A proline in a flexible loop is the landmark of this site, because three aromatic side chains of the starting antibody crowd around it. The loop belongs to a carboxypeptidase regulatory-like domain-containing protein from Planctomycetaceae, and the binder is an antibody Fv. Every structure and every change in binding described here was computed, not measured in a laboratory.

The target sequence: MGTVSGVLKIDNKEFSSGEIHLTSVDQGAGASANLTAGGAFQIDGKLPVGDYKVYITKPSLGDVPPSEDGNPELRQPLKDVAKKYQSEATTDKVVTVSEGANTLDVELTP

The starting design, heavy and light variable domains: VH: QVQLQQPGAELVQPGTSVRLSCKASGYPFTKYIMHWVKQRPGQGLEWIGEIYVKWDYANYNEKFKTKATLTVDKSSSTAYMQLSSLTSEDSAVYYCTRLDHHTDAFDYWGQGTLVTVSA VL: DIQMTQSPASLSASVGETVTITCRASGNTDDDVAWYQQKQGKSPQLLVYNGIILADGVPSRFSGSESGTQYSLKINSLQPEDFGSYYCQHSGYYPRTFGSGTKLELK

Residues are counted straight along each chain as shown, not by an antibody numbering scheme. The prefixes H: and L: mark the binder's heavy and light chains; a residue without a prefix belongs to the target.

The landmark is Pro66. In the starting model, H:Tyr52, H:Trp55 and H:Tyr57, all in CDR-H2, lay against it. CDR-H3 ran alongside, with H:His101 on Ser60 and Leu61, H:His102 hydrogen-bonded to Glu19, and H:Asp104 in a salt bridge with Arg75. The light chain faced a basic patch: L:Asp31 paired with Lys79 and L:Asp32 with Lys58, while CDR-L2 reached Lys83 and Gln86.

The first variant was H:Asp104Phe/L:Tyr93Asn, and it was predicted to weaken binding. H:Asp104, in CDR-H3, had held a salt bridge with Arg75, and L:Tyr93, in CDR-L3, had rested on Pro72. The model placed neither new side chain with confidence. Phenylalanine has no charge to offer an arginine, which may be part of the reason. The starting design remained the best.

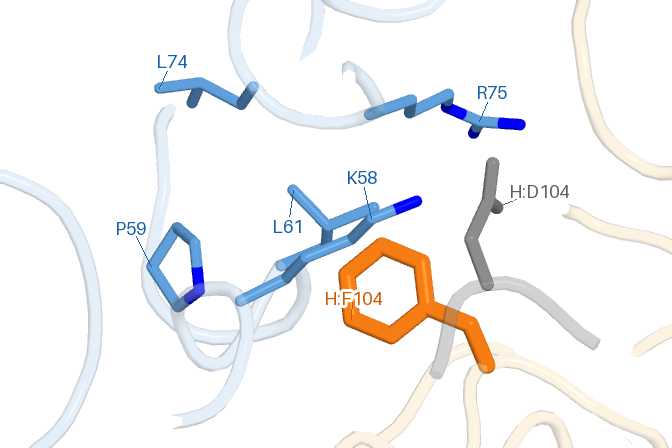
H:Asp104Phe beside Lys58, Pro59, Leu61, Leu74 and Arg75, with the old side chain in gray, the new one in orange and the target's residues in blue. The close-ups each come from a single predicted structure, whose polar contacts are dashed; only those that persist from model to model count as bonds in the text.

Next came H:His101Asn/L:Ile53Leu, which was predicted to strengthen binding greatly. In CDR-H3, H:His101 had sat on Ser60 and Leu61. H:Asn101 kept Ser60, paired backbone to backbone with Leu61, and used its side chain to hydrogen-bond the backbone of Gly62. In CDR-L2, L:Leu53 covered Lys83 as well as Gln86. A small polar side chain probably suits this stretch of exposed backbone, but the two replacements were not separated. This variant became the best design so far.

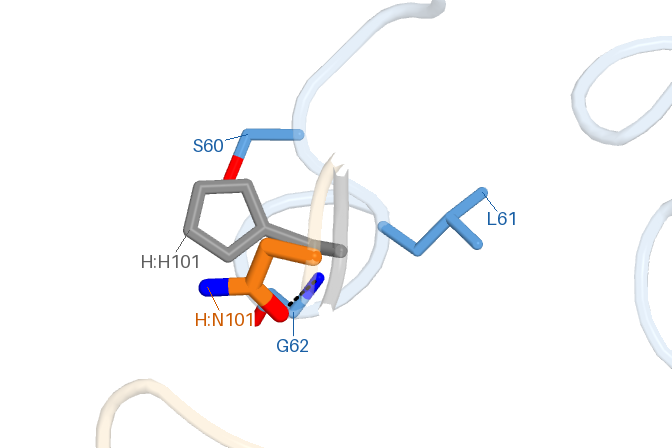
H:His101Asn beside Ser60, Leu61 and Gly62.

On that design, L:Ser91Tyr/L:Tyr93Phe was predicted to leave binding about the same. Both positions are in CDR-L3. L:Ser91 had given Arg75 a hydrogen bond from its backbone; L:Tyr91 lost it and only grazed Lys58. L:Phe93 stayed on Pro72 and added Gln76. Nearby, L:Asp31 swapped its salt bridge from Lys79 to Lys83, and H:Asp104 gained one with Lys58, so gains may have offset losses. The best design so far was kept.

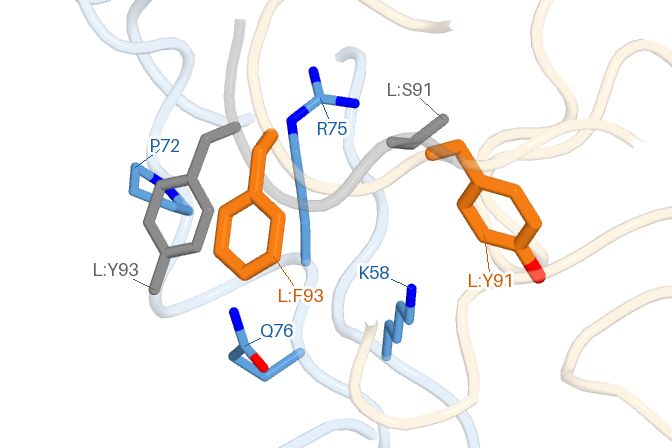
L:Tyr93Phe and L:Ser91Tyr beside Lys58, Pro72, Arg75 and Gln76.

H:Leu99Phe/H:Thr103Gln followed, and was predicted to weaken binding severely. Both replacements fell in CDR-H3. At 99, leucine and phenylalanine alike made only slight contact with Leu61. At 103, the threonine's backbone hydrogen bond to Lys58 disappeared, and glutamine found no stable partner. H:Asn101 also lost its backbone pairing with Leu61. The larger side chains may have disturbed the loop, though the contacts don't prove it. This variant was set aside.

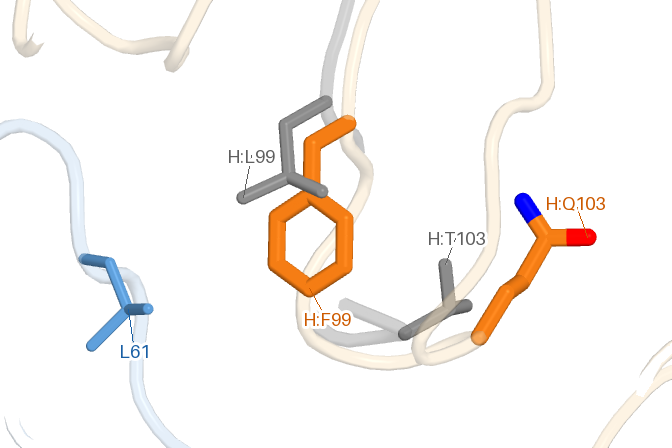
H:Leu99Phe and H:Thr103Gln beside Leu61.

The L:Tyr49Asn/L:Asn50Ser variant was predicted to bind about as well as its parent. L:Tyr49, a framework residue next to CDR-L2, had just reached Gln86 and Ser87; asparagine held neither steadily. L:Asn50 had hydrogen-bonded Lys58 and rested on Pro77, whereas L:Ser50 offered its backbone to Lys83. L:Asp30 and L:Asp32 formed salt bridges with Lys79 and Lys83, perhaps making up the difference. The best design so far did not change.

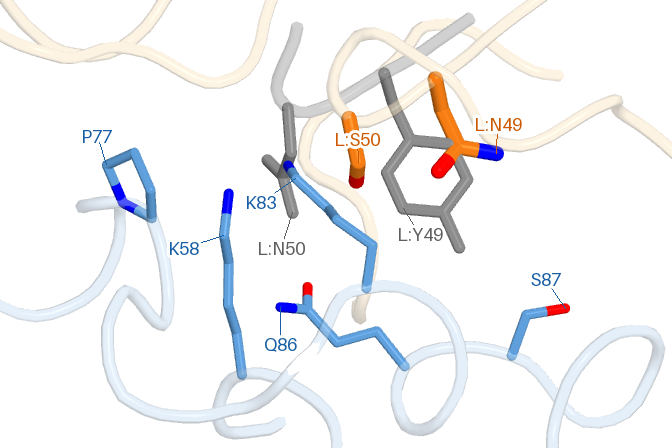
L:Asn50Ser and L:Tyr49Asn beside Lys58, Pro77, Lys83, Gln86 and Ser87.

With H:Tyr57Val/L:Asn50Thr, predicted binding again barely moved. H:Val57, in CDR-H2, stayed on Pro66 but gave up Ser67. L:Thr50 kept Pro77 and, like serine before it, traded the hydrogen bond with Lys58 for a backbone one to Lys83. A salt bridge between H:Lys54 and Asp63 appeared, while L:Asp31 lost its own with Lys79. Valine is still nonpolar, which may be enough for the proline. The parent was retained.

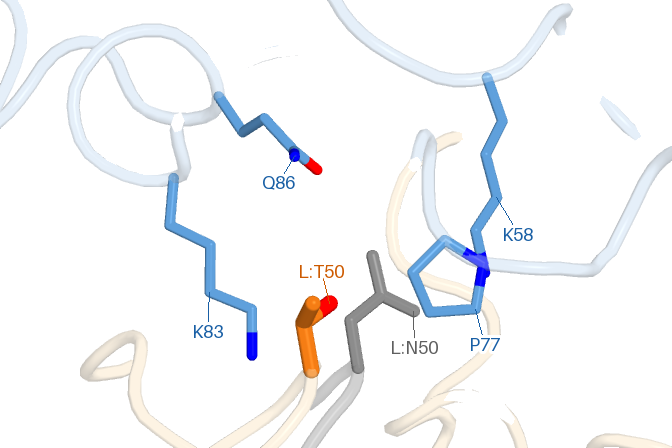
L:Asn50Thr beside Lys58, Pro77, Lys83 and Gln86.

L:Asp32Arg/L:Gly92Ile was predicted to impair binding severely. L:Asp32, in CDR-L1, had formed a salt bridge with Lys58. L:Arg32 put a second positive charge next to that lysine, even though it also hydrogen-bonded the backbone of Arg75. In CDR-L3, L:Ile92 lay on Pro72, Arg75 and Gln76 in place of glycine's backbone hydrogen bond to Arg75. Repulsion between like charges is a likely contributor. The variant was not carried forward.

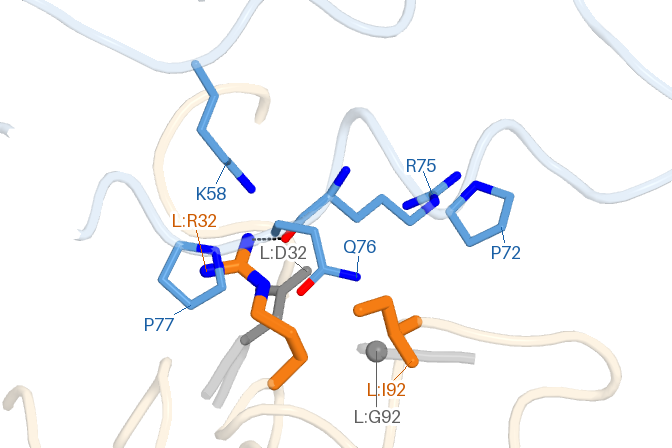
L:Asp32Arg and L:Gly92Ile beside Lys58, Pro72, Arg75, Gln76 and Pro77.

For H:Lys31Glu/L:Gly92Leu, the prediction was essentially no change in binding. H:Lys31, in CDR-H1, had only skimmed Gly62; glutamate there came close to Asp63, which is also negative. L:Leu92 covered Pro72, Arg75 and Gln76 but lost glycine's backbone hydrogen bond. H:Lys54 gained its salt bridge with Asp63, and L:Asp32 lost the one with Lys58. These changes may roughly cancel. The best design so far stood.

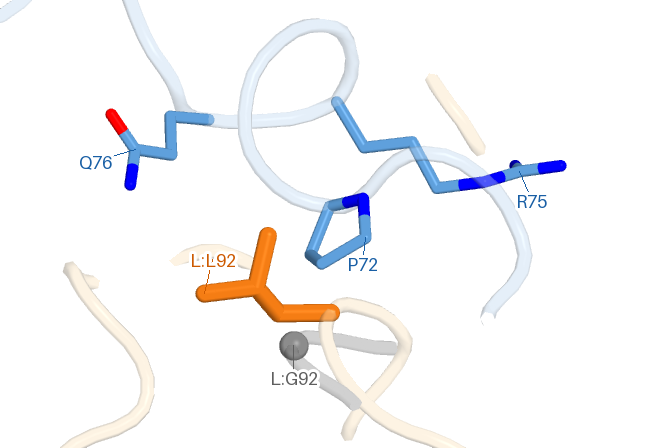
L:Gly92Leu beside Pro72, Arg75 and Gln76.

H:Asn101Asp/L:Asp30Tyr also was predicted to leave binding about where it was. H:Asp101 kept Ser60 and the backbone pairing with Leu61, and its side chain hydrogen-bonded Ser60 and the backbone of Leu61 and Gly62. In CDR-L1, L:Tyr30 stayed on Gln76 but lost aspartate's hydrogen bond to it. Aspartate is close to asparagine in size, which may explain why the loop contacts survived. Nothing was carried forward.

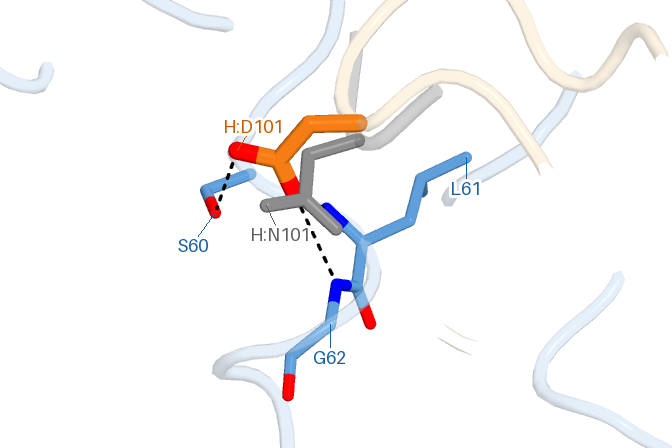
H:Asn101Asp beside Ser60, Leu61 and Gly62.

Then L:Asp32Gln/L:Tyr94Phe was predicted to weaken binding. L:Gln32 hydrogen-bonded the backbone of Arg75 and lay on Arg75, Gln76 and Pro77, but the salt bridge with Lys58 was gone. L:Phe94, in CDR-L3, held tyrosine's places on Asp69 and Gly70. The likelier cost is therefore at position 32, where a neutral side chain cannot pair with lysine's charge, though the two were not tested apart. The best design so far was unchanged.

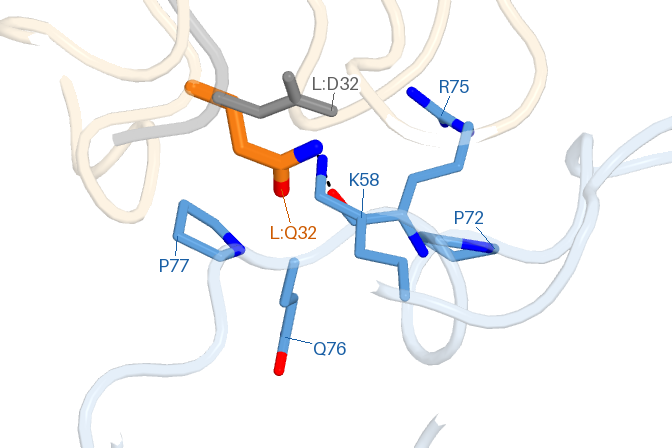
L:Asp32Gln beside Lys58, Pro72, Arg75, Gln76 and Pro77.

H:Tyr57Phe/L:Asp32Glu was predicted to improve binding. H:Phe57 kept both Pro66 and Ser67 without tyrosine's hydroxyl. L:Glu32 kept the salt bridge with Lys58, though not the contact with Pro77. The rest of the gain showed at H:Tyr52, which now touched Leu61 and Gly70 and hydrogen-bonded the backbone of Asn71. H:Asn101 left Ser60, and in this model rested on Leu74. Glutamate's retained negative charge probably helped, but the credit cannot be divided. This variant became the best design so far.

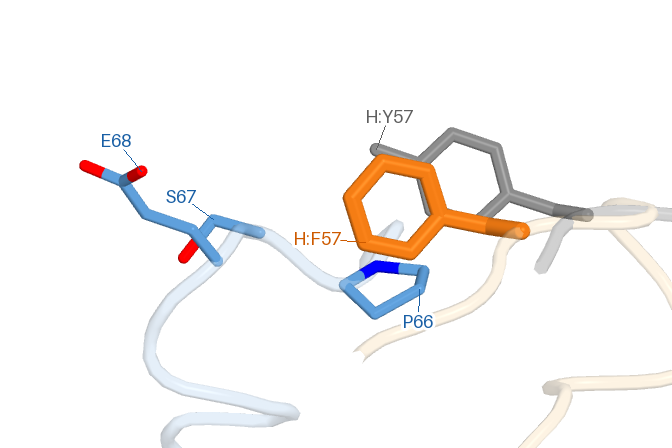
H:Tyr57Phe beside Pro66, Ser67 and Glu68.

Building on it, H:Asn101Glu/L:Asp30Ile was predicted to weaken binding. H:Glu101 left Leu74, hydrogen-bonded Ser60 and paired through its backbone with Leu61. L:Ile30 kept Pro77 and added Gln76. Locally that looks like a fair exchange, but H:Tyr52 lost Leu61, Gly70 and its hydrogen bond to Asn71, which may be where the cost lies. The parent stayed in place.

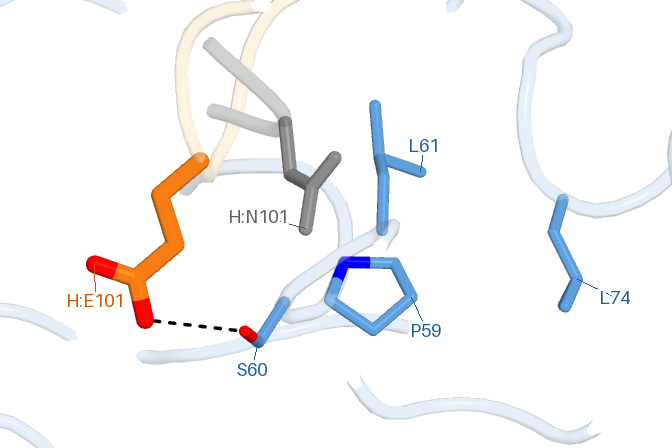
H:Asn101Glu beside Pro59, Ser60, Leu61 and Leu74.

H:Ile33Leu/L:Gly92Leu was likewise predicted to impair binding. H:Ile33, in CDR-H1, had brushed Leu74; leucine brushed Leu61 and Gly62 instead. L:Leu92 again spread over Pro72, Arg75 and Gln76, where glycine had only skimmed Arg75. H:Tyr52 once more lost Leu61, Gly70 and Asn71, a plausible source of the loss. The variant was dropped.

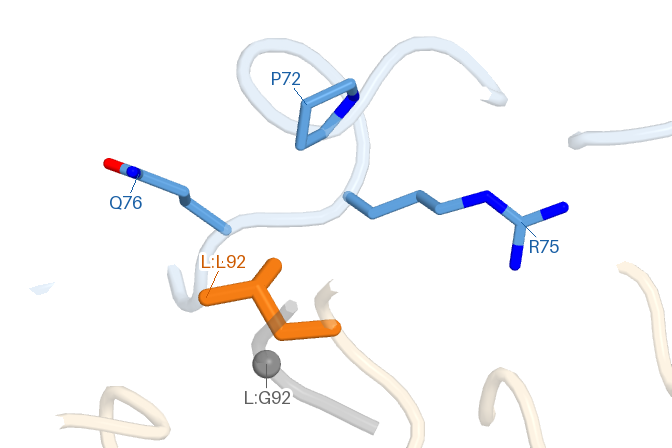
L:Gly92Leu beside Pro72, Arg75 and Gln76.

In H:Lys54Thr/H:Asn101Gly, binding was predicted to weaken severely. H:Lys54, in CDR-H2, had held a salt bridge with Asp63, and uncharged threonine could not replace it. H:Gly101 paired its backbone with Leu61 but had no side chain to rest on Leu74. H:Tyr52 lost the same three partners as before. The lost charge pair probably mattered, but its share is unknown. The best design so far was kept.

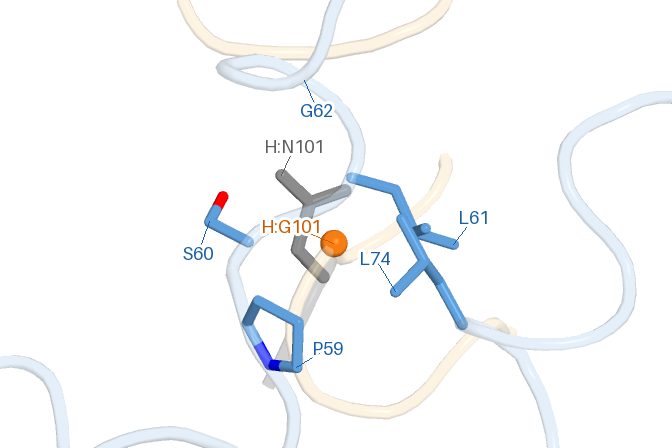
H:Asn101Gly beside Pro59, Ser60, Leu61, Gly62 and Leu74.

H:Asn101His/L:Leu53Ile restored the starting residues at both positions, and was predicted to weaken binding severely. H:His101 touched Ser60 and Leu74. L:Ile53 held Gln86 but lost Lys83 and Ser87. H:Tyr52 and H:Trp55 both came away from Leu61. Histidine's bulk may have shifted these neighbors, though the contacts don't settle it. The variant went no further.

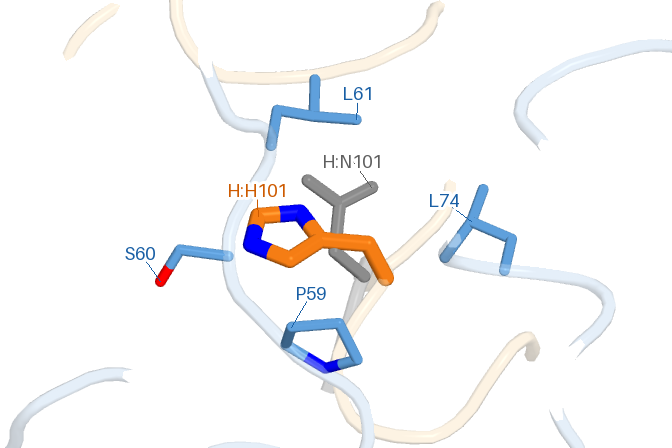
H:Asn101His beside Pro59, Ser60, Leu61 and Leu74.

With H:Asn101Gly/L:Asp30Gly, the prediction was again a severe weakening of binding. H:Gly101 kept only its backbone pairing with Leu61, and L:Gly30 barely reached Gln76 and Pro77, where aspartate had rested on the proline. H:Tyr52 lost Leu61, Gly70 and Asn71 again. Glycine removes side-chain contact at both sites, a likely part of the cost. The parent remained.

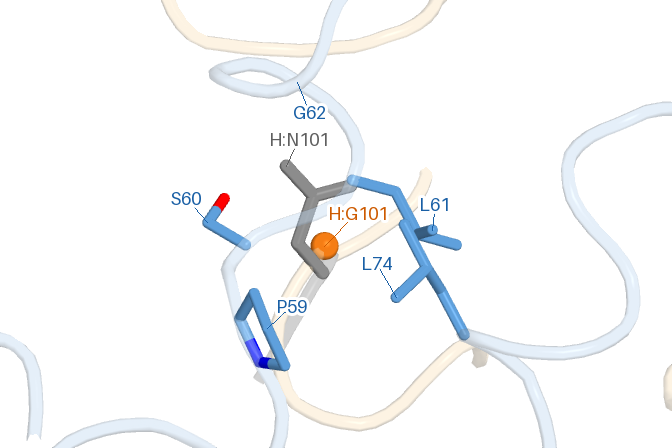
H:Asn101Gly beside Pro59, Ser60, Leu61, Gly62 and Leu74.

H:Tyr52Asn/L:Leu53Gln was predicted to weaken binding. H:Tyr52 had touched Leu61, Pro66, Gly70 and Asn71; H:Asn52 held only Pro66. L:Gln53 hydrogen-bonded the backbone of Lys83 and stayed on Ser87, but lost leucine's cover over Lys83 and Gln86. The smaller, non-aromatic asparagine probably could not span tyrosine's surface. The best design so far was left as it was.

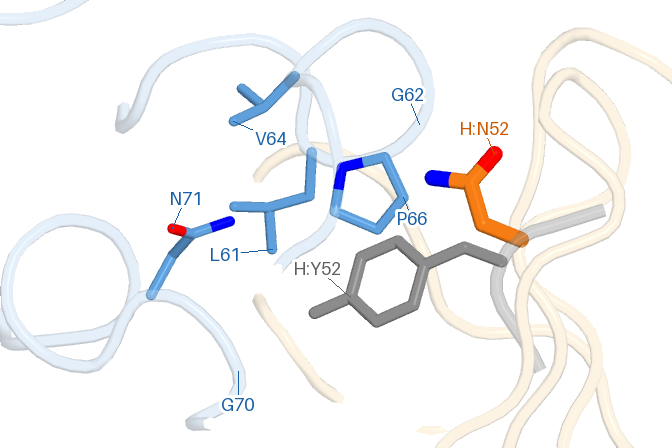
H:Tyr52Asn beside Leu61, Gly62, Val64, Pro66, Gly70 and Asn71.

The overall best was therefore the design carrying H:His101Asn, L:Ile53Leu, H:Tyr57Phe and L:Asp32Glu, predicted to bind far more strongly than the start.

The final design: VH: QVQLQQPGAELVQPGTSVRLSCKASGYPFTKYIMHWVKQRPGQGLEWIGEIYVKWDFANYNEKFKTKATLTVDKSSSTAYMQLSSLTSEDSAVYYCTRLDNHTDAFDYWGQGTLVTVSA VL: DIQMTQSPASLSASVGETVTITCRASGNTDDEVAWYQQKQGKSPQLLVYNGILLADGVPSRFSGSESGTQYSLKINSLQPEDFGSYYCQHSGYYPRTFGSGTKLELK

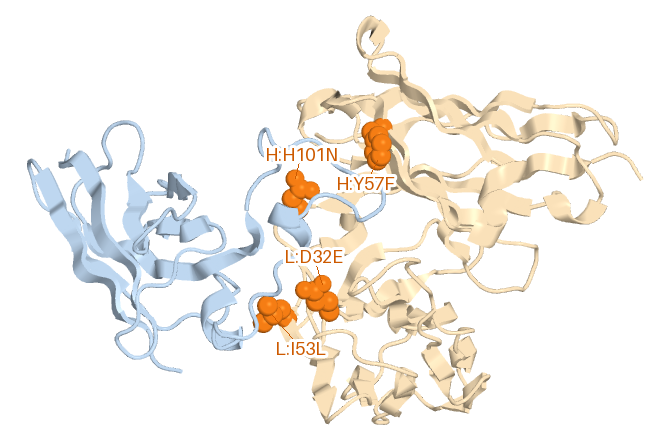
The whole final complex, with the target in pale blue, the binder in pale orange and the side chains that differ from the start as orange spheres.

So what does this target want, as far as the predictions go? Around Pro66 they favor a broad nonpolar surface from CDR-H2. H:Tyr52 and H:Trp55 supply most of it, and position 57 accepted tyrosine, phenylalanine or valine. Position 52 looks best left as tyrosine, since asparagine came with a loss, although L:Leu53 changed alongside it. H:Lys54 suits Asp63, and its removal accompanied a severe loss.

At H:101 they favor a compact polar side chain. Asparagine did best, and aspartate held level in the earlier design; histidine, glutamate and glycine all appeared in weaker variants, each with a second replacement. The clearest rule is at L:32, beside Lys58: keep a negative charge. Aspartate and glutamate served, whereas neutral glutamine and positive arginine came with losses. An acid at H:104 also fits this basic patch. At L:53, leucine over Lys83 and Gln86 looks preferable to isoleucine or glutamine, with the same doubt about paired changes.

L:50 was forgiving, accepting serine or threonine in variants that held level. L:92 gave mixed results and no firm rule. Above all, the predictions advise against placing positive charge beside Lys58, emptying H:101 to glycine, or giving up the contacts of H:Tyr52.